# Editing a minibinder against PrdX deacylase domain-containing protein 1

The target, PrdX deacylase domain-containing protein 1: MSSTGRHQLMELLNNLRIETRVVEHPAVFTVDAMMDYLKDVDGFVTKNLFLKDKKNKLWLLCTSHSSQIKLSDVAKLVGAAGTLRFADEKIMIEKIGVAQGCCTPLSLINDKNNDVKLILDQNLLRDGSWIYSHPLENTATLGMSVENFKMFLKETGHEPKVINVN

The starting design, a 67-residue minibinder: MIERMLEQLAEYAENGEHDEALEIVQDLLEEVEDEINAGNDVEYYRALFDALEKFLMRLLFEHLGYH

The binder's second helix lies along target T83, R85 and F86. Its third helix crosses the target stretch from I69 to S72 and reaches K47 and L49. Its C-terminal tail sits between the target's V28 to M34 segment and loop residues Q100, G101 and H134.

All structures here are predictions, and every binding outcome is inferred from them rather than measured.

## The tail and the third helix

The first mutant, Y66K, is predicted to bind worse than the start. The tail tyrosine rests against target L49, F86 and Q100 and hydrogen bonds to Q100. The lysine mutant cannot be placed reliably, so its contacts are unknown.

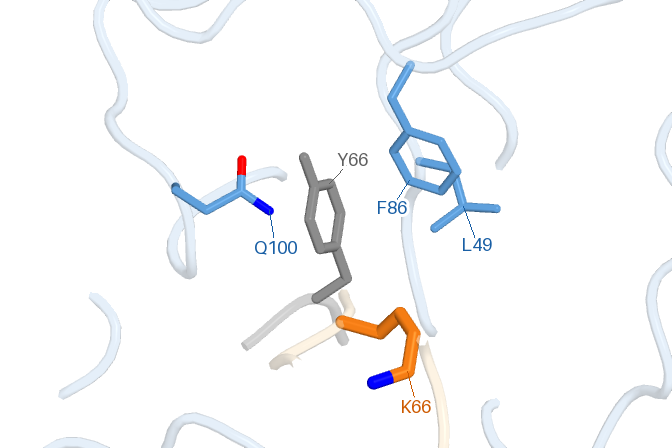
Y66K is shown by target L49, F86 and Q100, with the old side chain gray, the new one orange and target residues blue. These views use one predicted model apiece and draw its polar contacts as dashes; the discussion ignores those that don't recur across predictions.

E53I comes out far behind in the prediction. This third-helix glutamate lies against target K70 and hydrogen bonds to S72 and the backbone of L71 and S72. An isoleucine side chain cannot make those bonds, a likely cause, though the mutant's position is uncertain.

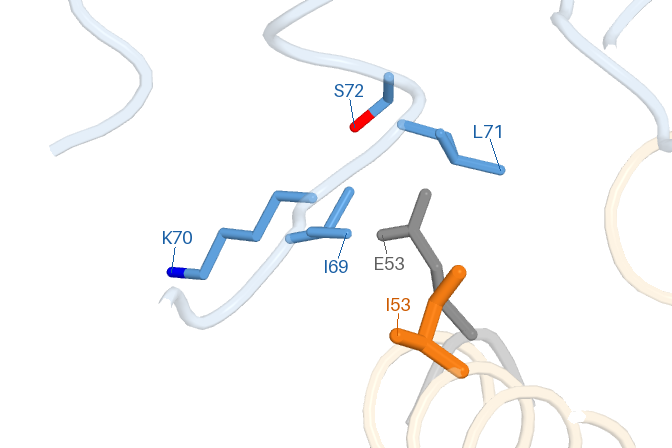
E53I is shown with target I69, K70, L71 and S72.

Y66R with H67F leaves predicted binding about unchanged, and the start remains the current lead. R66 keeps contact with target F86 and Q100 but loses L49 and the Q100 hydrogen bond. F67 still meets target F29, T30, V31 and M34, without histidine's bonds to G101 and H134. The edits could be neutral or could cancel.

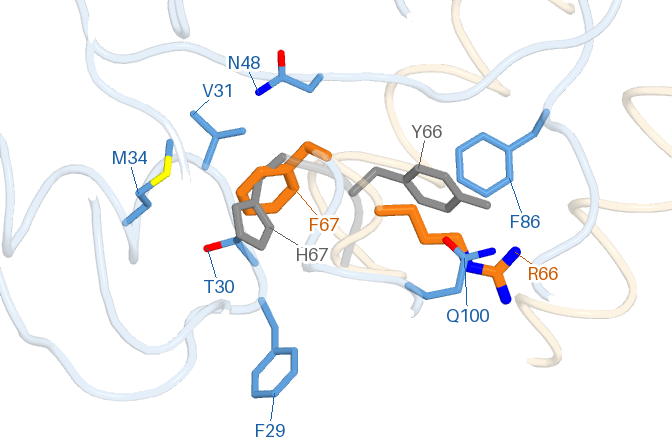
Y66R and H67F are shown among target F29, V31, M34, N48, F86 and Q100.

## The helices facing target S72, R85 and F86

L22F with F49R is predicted to bind far better and becomes the current lead. L22 has no stable target contact, whereas F22 reaches target F86, plausibly a favorable meeting of aromatic rings. R49 stays against target S72 but brings a positive charge near K76, hardly an obvious benefit. Neither edit can be credited alone.

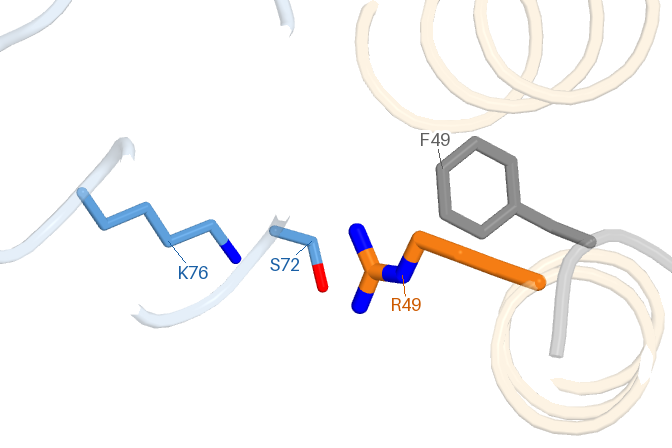
F49R is shown beside target S72 and K76.

With Q26E, the prediction falls far behind the current lead. Both residues touch target R85 and hydrogen bond to the F86 backbone. The glutamate adds a salt bridge to R85, while binder E23 loses its own. Perhaps the second helix is already acidic enough here, but the contacts do not explain so large a drop.

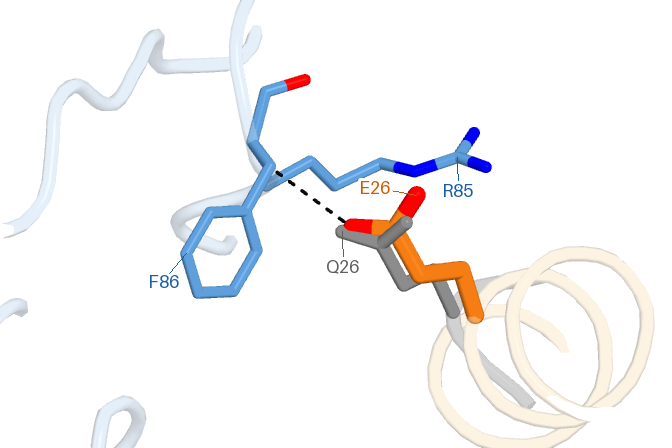
Q26E is shown with target R85 and F86.

The mutant carrying E53L and L64T is predicted to bind far worse. L53 touches target K70 and L71 without the glutamate's hydrogen bonds, and binder D50 loses its salt bridge to K70. Position 64 gives up a backbone bond to target Q100. This fits a need for polar bonding at 53, though either edit may contribute.

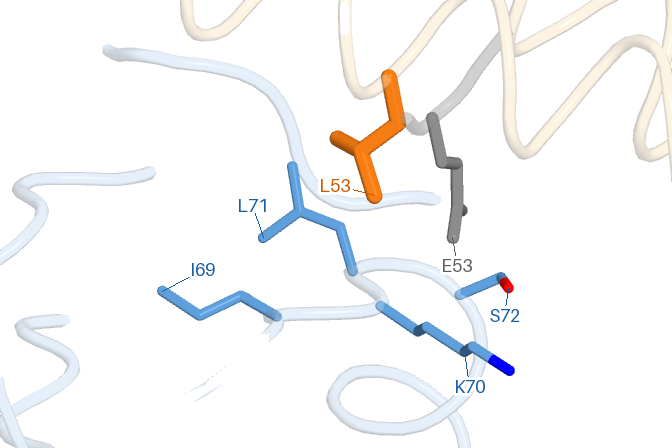
E53L is shown against target I69 through S72.

F22W comes out behind in the prediction. Tryptophan still contacts target F86, but binder Y66 loses F86 and H67 loses target V31. The larger ring may disturb how its neighbors share this surface.

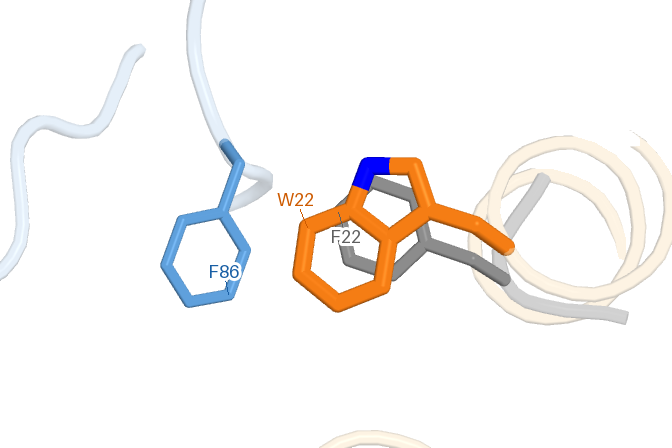
F22W is shown next to target F86.

Predicted binding is worse with E53A. Alanine keeps none of the glutamate's contacts with target K70, L71 and S72. Since small and large nonpolar replacements alike fall behind, the carboxylate's hydrogen bonds probably matter.

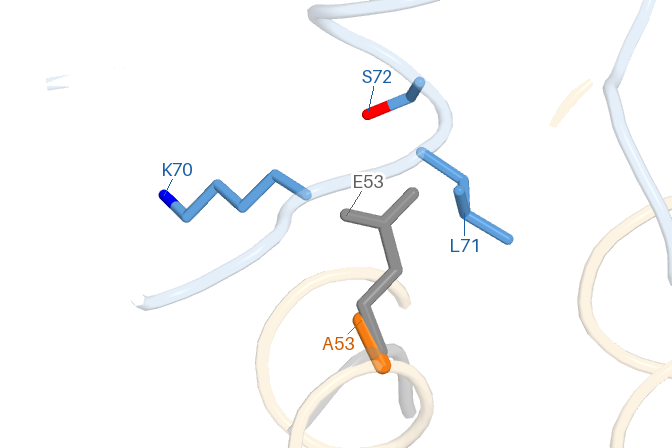
E53A is shown with target K70, L71 and S72.

## The tail pocket and the surface around target F86

H67F, this time alone, is predicted to bind better and joins the current lead. The terminal residue gives up hydrogen bonds to target G101 and H134, stays against F29, T30, V31 and M34, and gains K47 and a backbone bond with N48. Binder F61 and G65 also gain backbone bonds, to target V31 and F29 respectively. A nonpolar ring seems to suit this largely hydrophobic pocket and may reseat the tail.

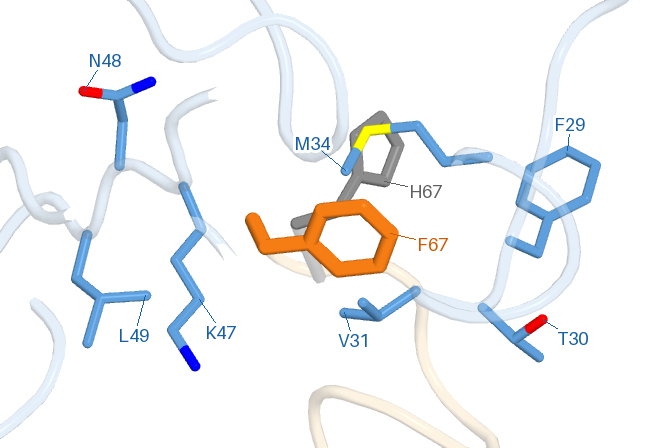
H67F is shown among target F29, T30, V31, M34, K47 and N48.

L60A comes out ahead in the prediction and is carried forward too. Alanine still touches target F86, binder L56 now joins it there, and binder M57 and F61 reach target L49. Less bulk may let the third helix settle closer.

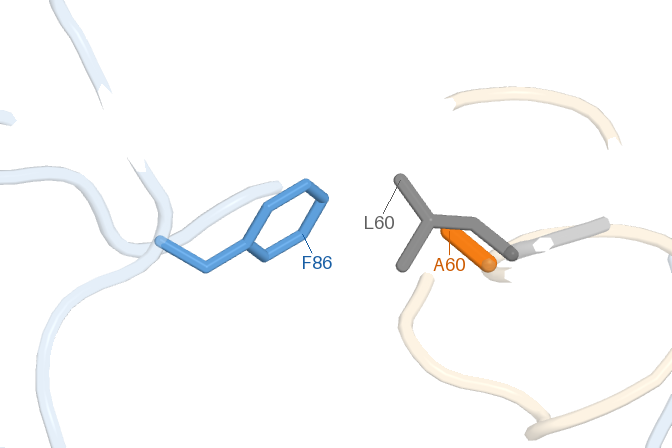
L60A is shown beside target F86.

Together, E23D and L29F are predicted to bind far worse. Binder position 23 only grazes target R85 before and after, while position 29 trades a glancing contact with target T83 for equally faint ones with L71 and L84. These contacts leave the loss unexplained.

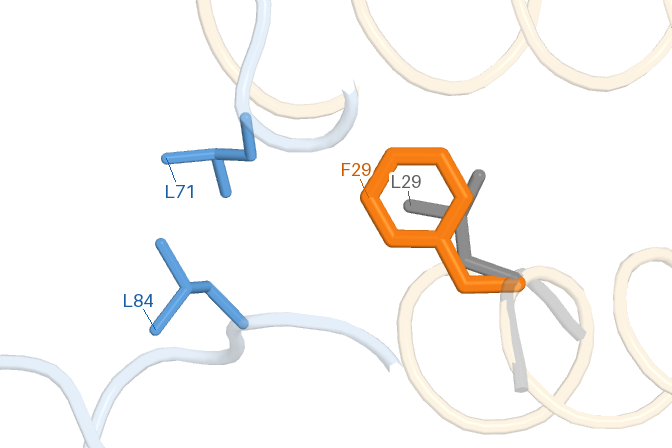
L29F is shown with target L71 and L84.

Q26Y with D27E falls behind in the prediction. Y26 keeps the bond to the target F86 backbone, but neither it nor binder F22 rests against that residue any longer. E27, despite its unchanged charge, loses aspartate's salt bridge to target R85. Bulk at 26, length at 27 or both could be responsible.

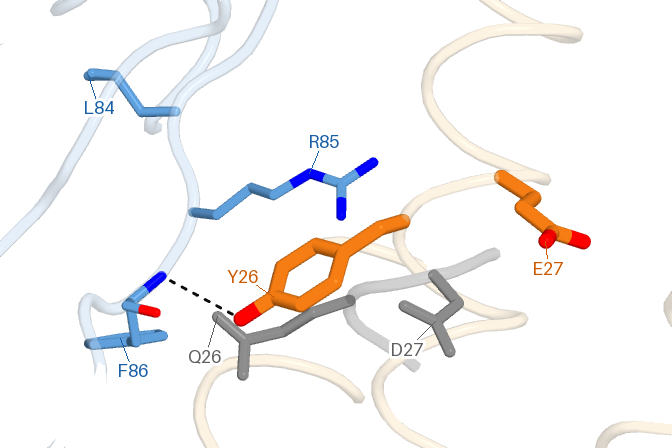
Q26Y and D27E are shown along target L84, R85 and F86.

## The tail and the binder's flanks

Y66H comes out about level in the prediction, so the current lead keeps tyrosine. Histidine holds the contact with target Q100 and adds one with F86, suggesting that a smaller polar ring serves about as well.

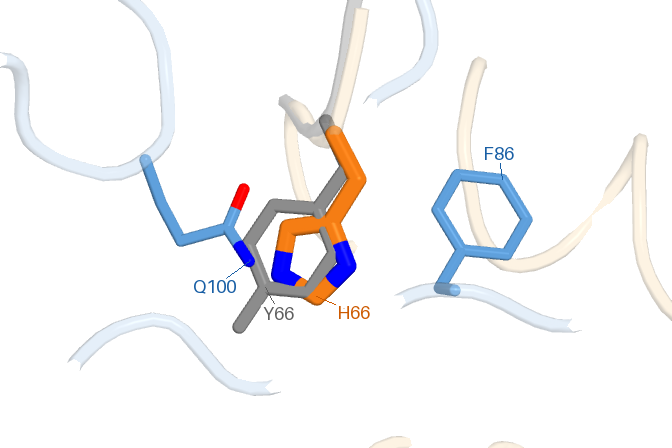
Y66H is shown with target F86 and Q100.

The pair R49H and F67H is predicted to bind worse. H49 only brushes target S72 and T83. H67 recovers its bonds to target G101 and H134, but binder F61 loses its backbone bond to target V31, and binder D27 its salt bridge to R85. This agrees with the earlier preference for phenylalanine, though the edit at 49 may share the cost.

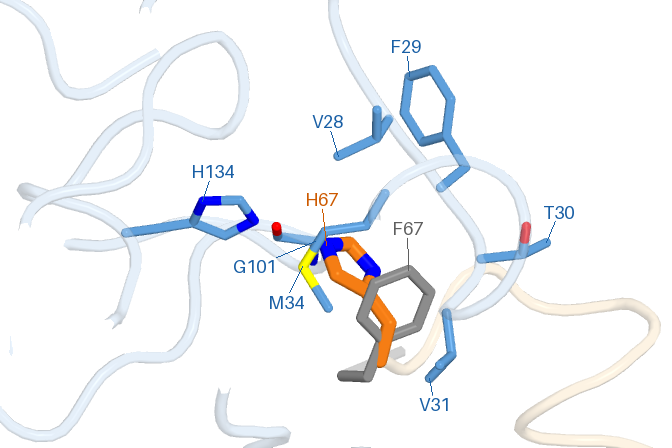
F67H is shown among target V28 through V31, M34, G101 and H134.

G65L puts the design behind in the prediction. Glycine's backbone bonds to target F29. Leucine touches target F29 and Q100 but bonds to the G101 backbone instead, while binder M57 and F61 lose target I69. Glycine probably allows a tail conformation that leucine disfavors.

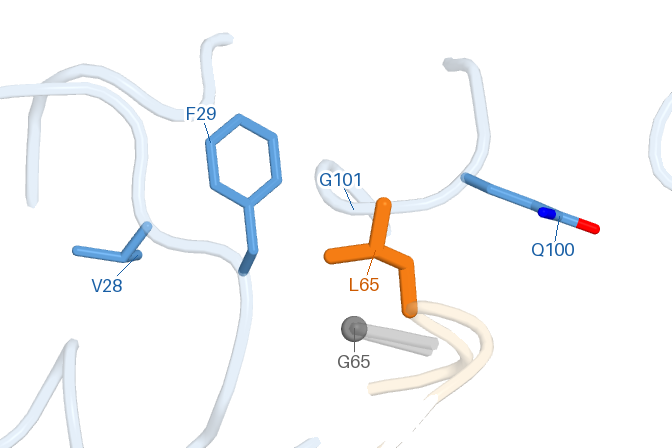
G65L is shown with target V28, F29, Q100 and G101.

For D27P with Y66F, predicted binding is worse. Proline removes the salt bridge to target R85 and may distort the second helix, while F66 keeps tyrosine's contact with target Q100. Proline is the likelier cause, but it is not tested alone.

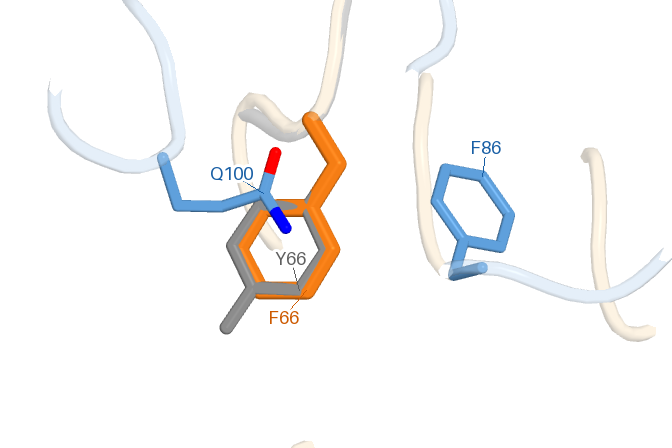
Y66F is shown near target F86 and Q100.

E11S makes little difference to the prediction and is not kept. This position is on the first helix, and neither side chain makes lasting contact with the target.

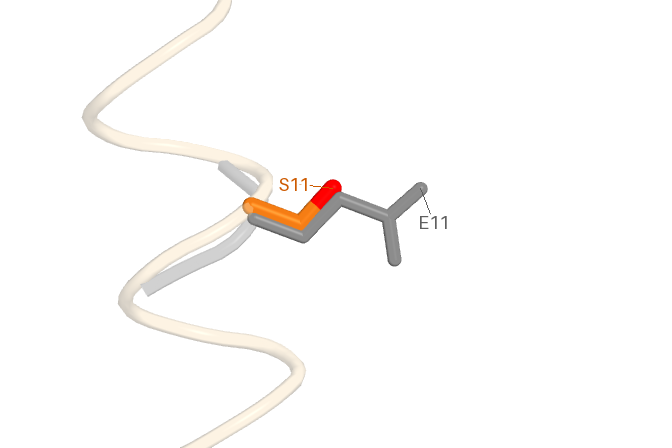
E11S is shown with no target residue near enough to draw.

## The whole interface

The best design overall carries L22F, F49R, L60A and H67F. It is predicted to bind far better than the start, with a confidently modelled interface.

Its sequence: MIERMLEQLAEYAENGEHDEAFEIVQDLLEEVEDEINAGNDVEYYRALRDALEKFLMRLAFEHLGYF

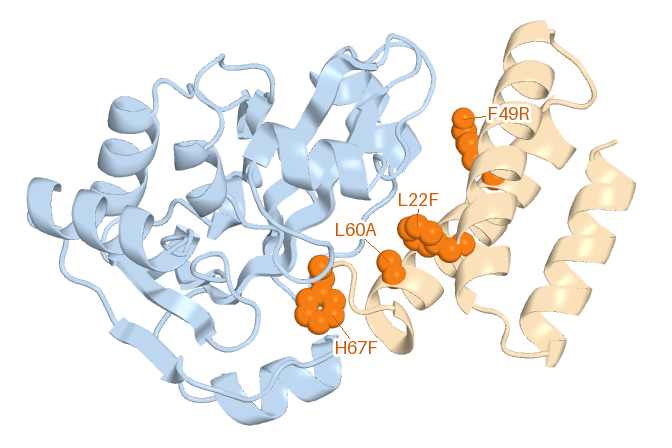
The final complex is shown with the target pale blue, the binder pale orange and side chains that differ from the start as orange spheres.

The predictions favor a hydrophobic center of well-fitted side chains. Binder F22, L56, M57 and A60 gather around target F86, while M57 and F61 cover target L49 and I69. Bigger is not always better: phenylalanine is preferred to tryptophan at 22, and alanine to leucine at 60. In the tail, they favor glycine at 65 and phenylalanine at 67, with tyrosine or histidine at 66.

Around that center, they favor specific polar partners: binder E53 for target S72 and its backbone, neutral Q26 for the target F86 backbone, and binder D27 and E30 for target R85. Arginine at 49 belongs to the best design, but its own contribution is unresolved. The predictions argue against nonpolar residues at 53, another acid at 26, leucine at 65 and lysine at 66, and, less certainly, against replacing D27.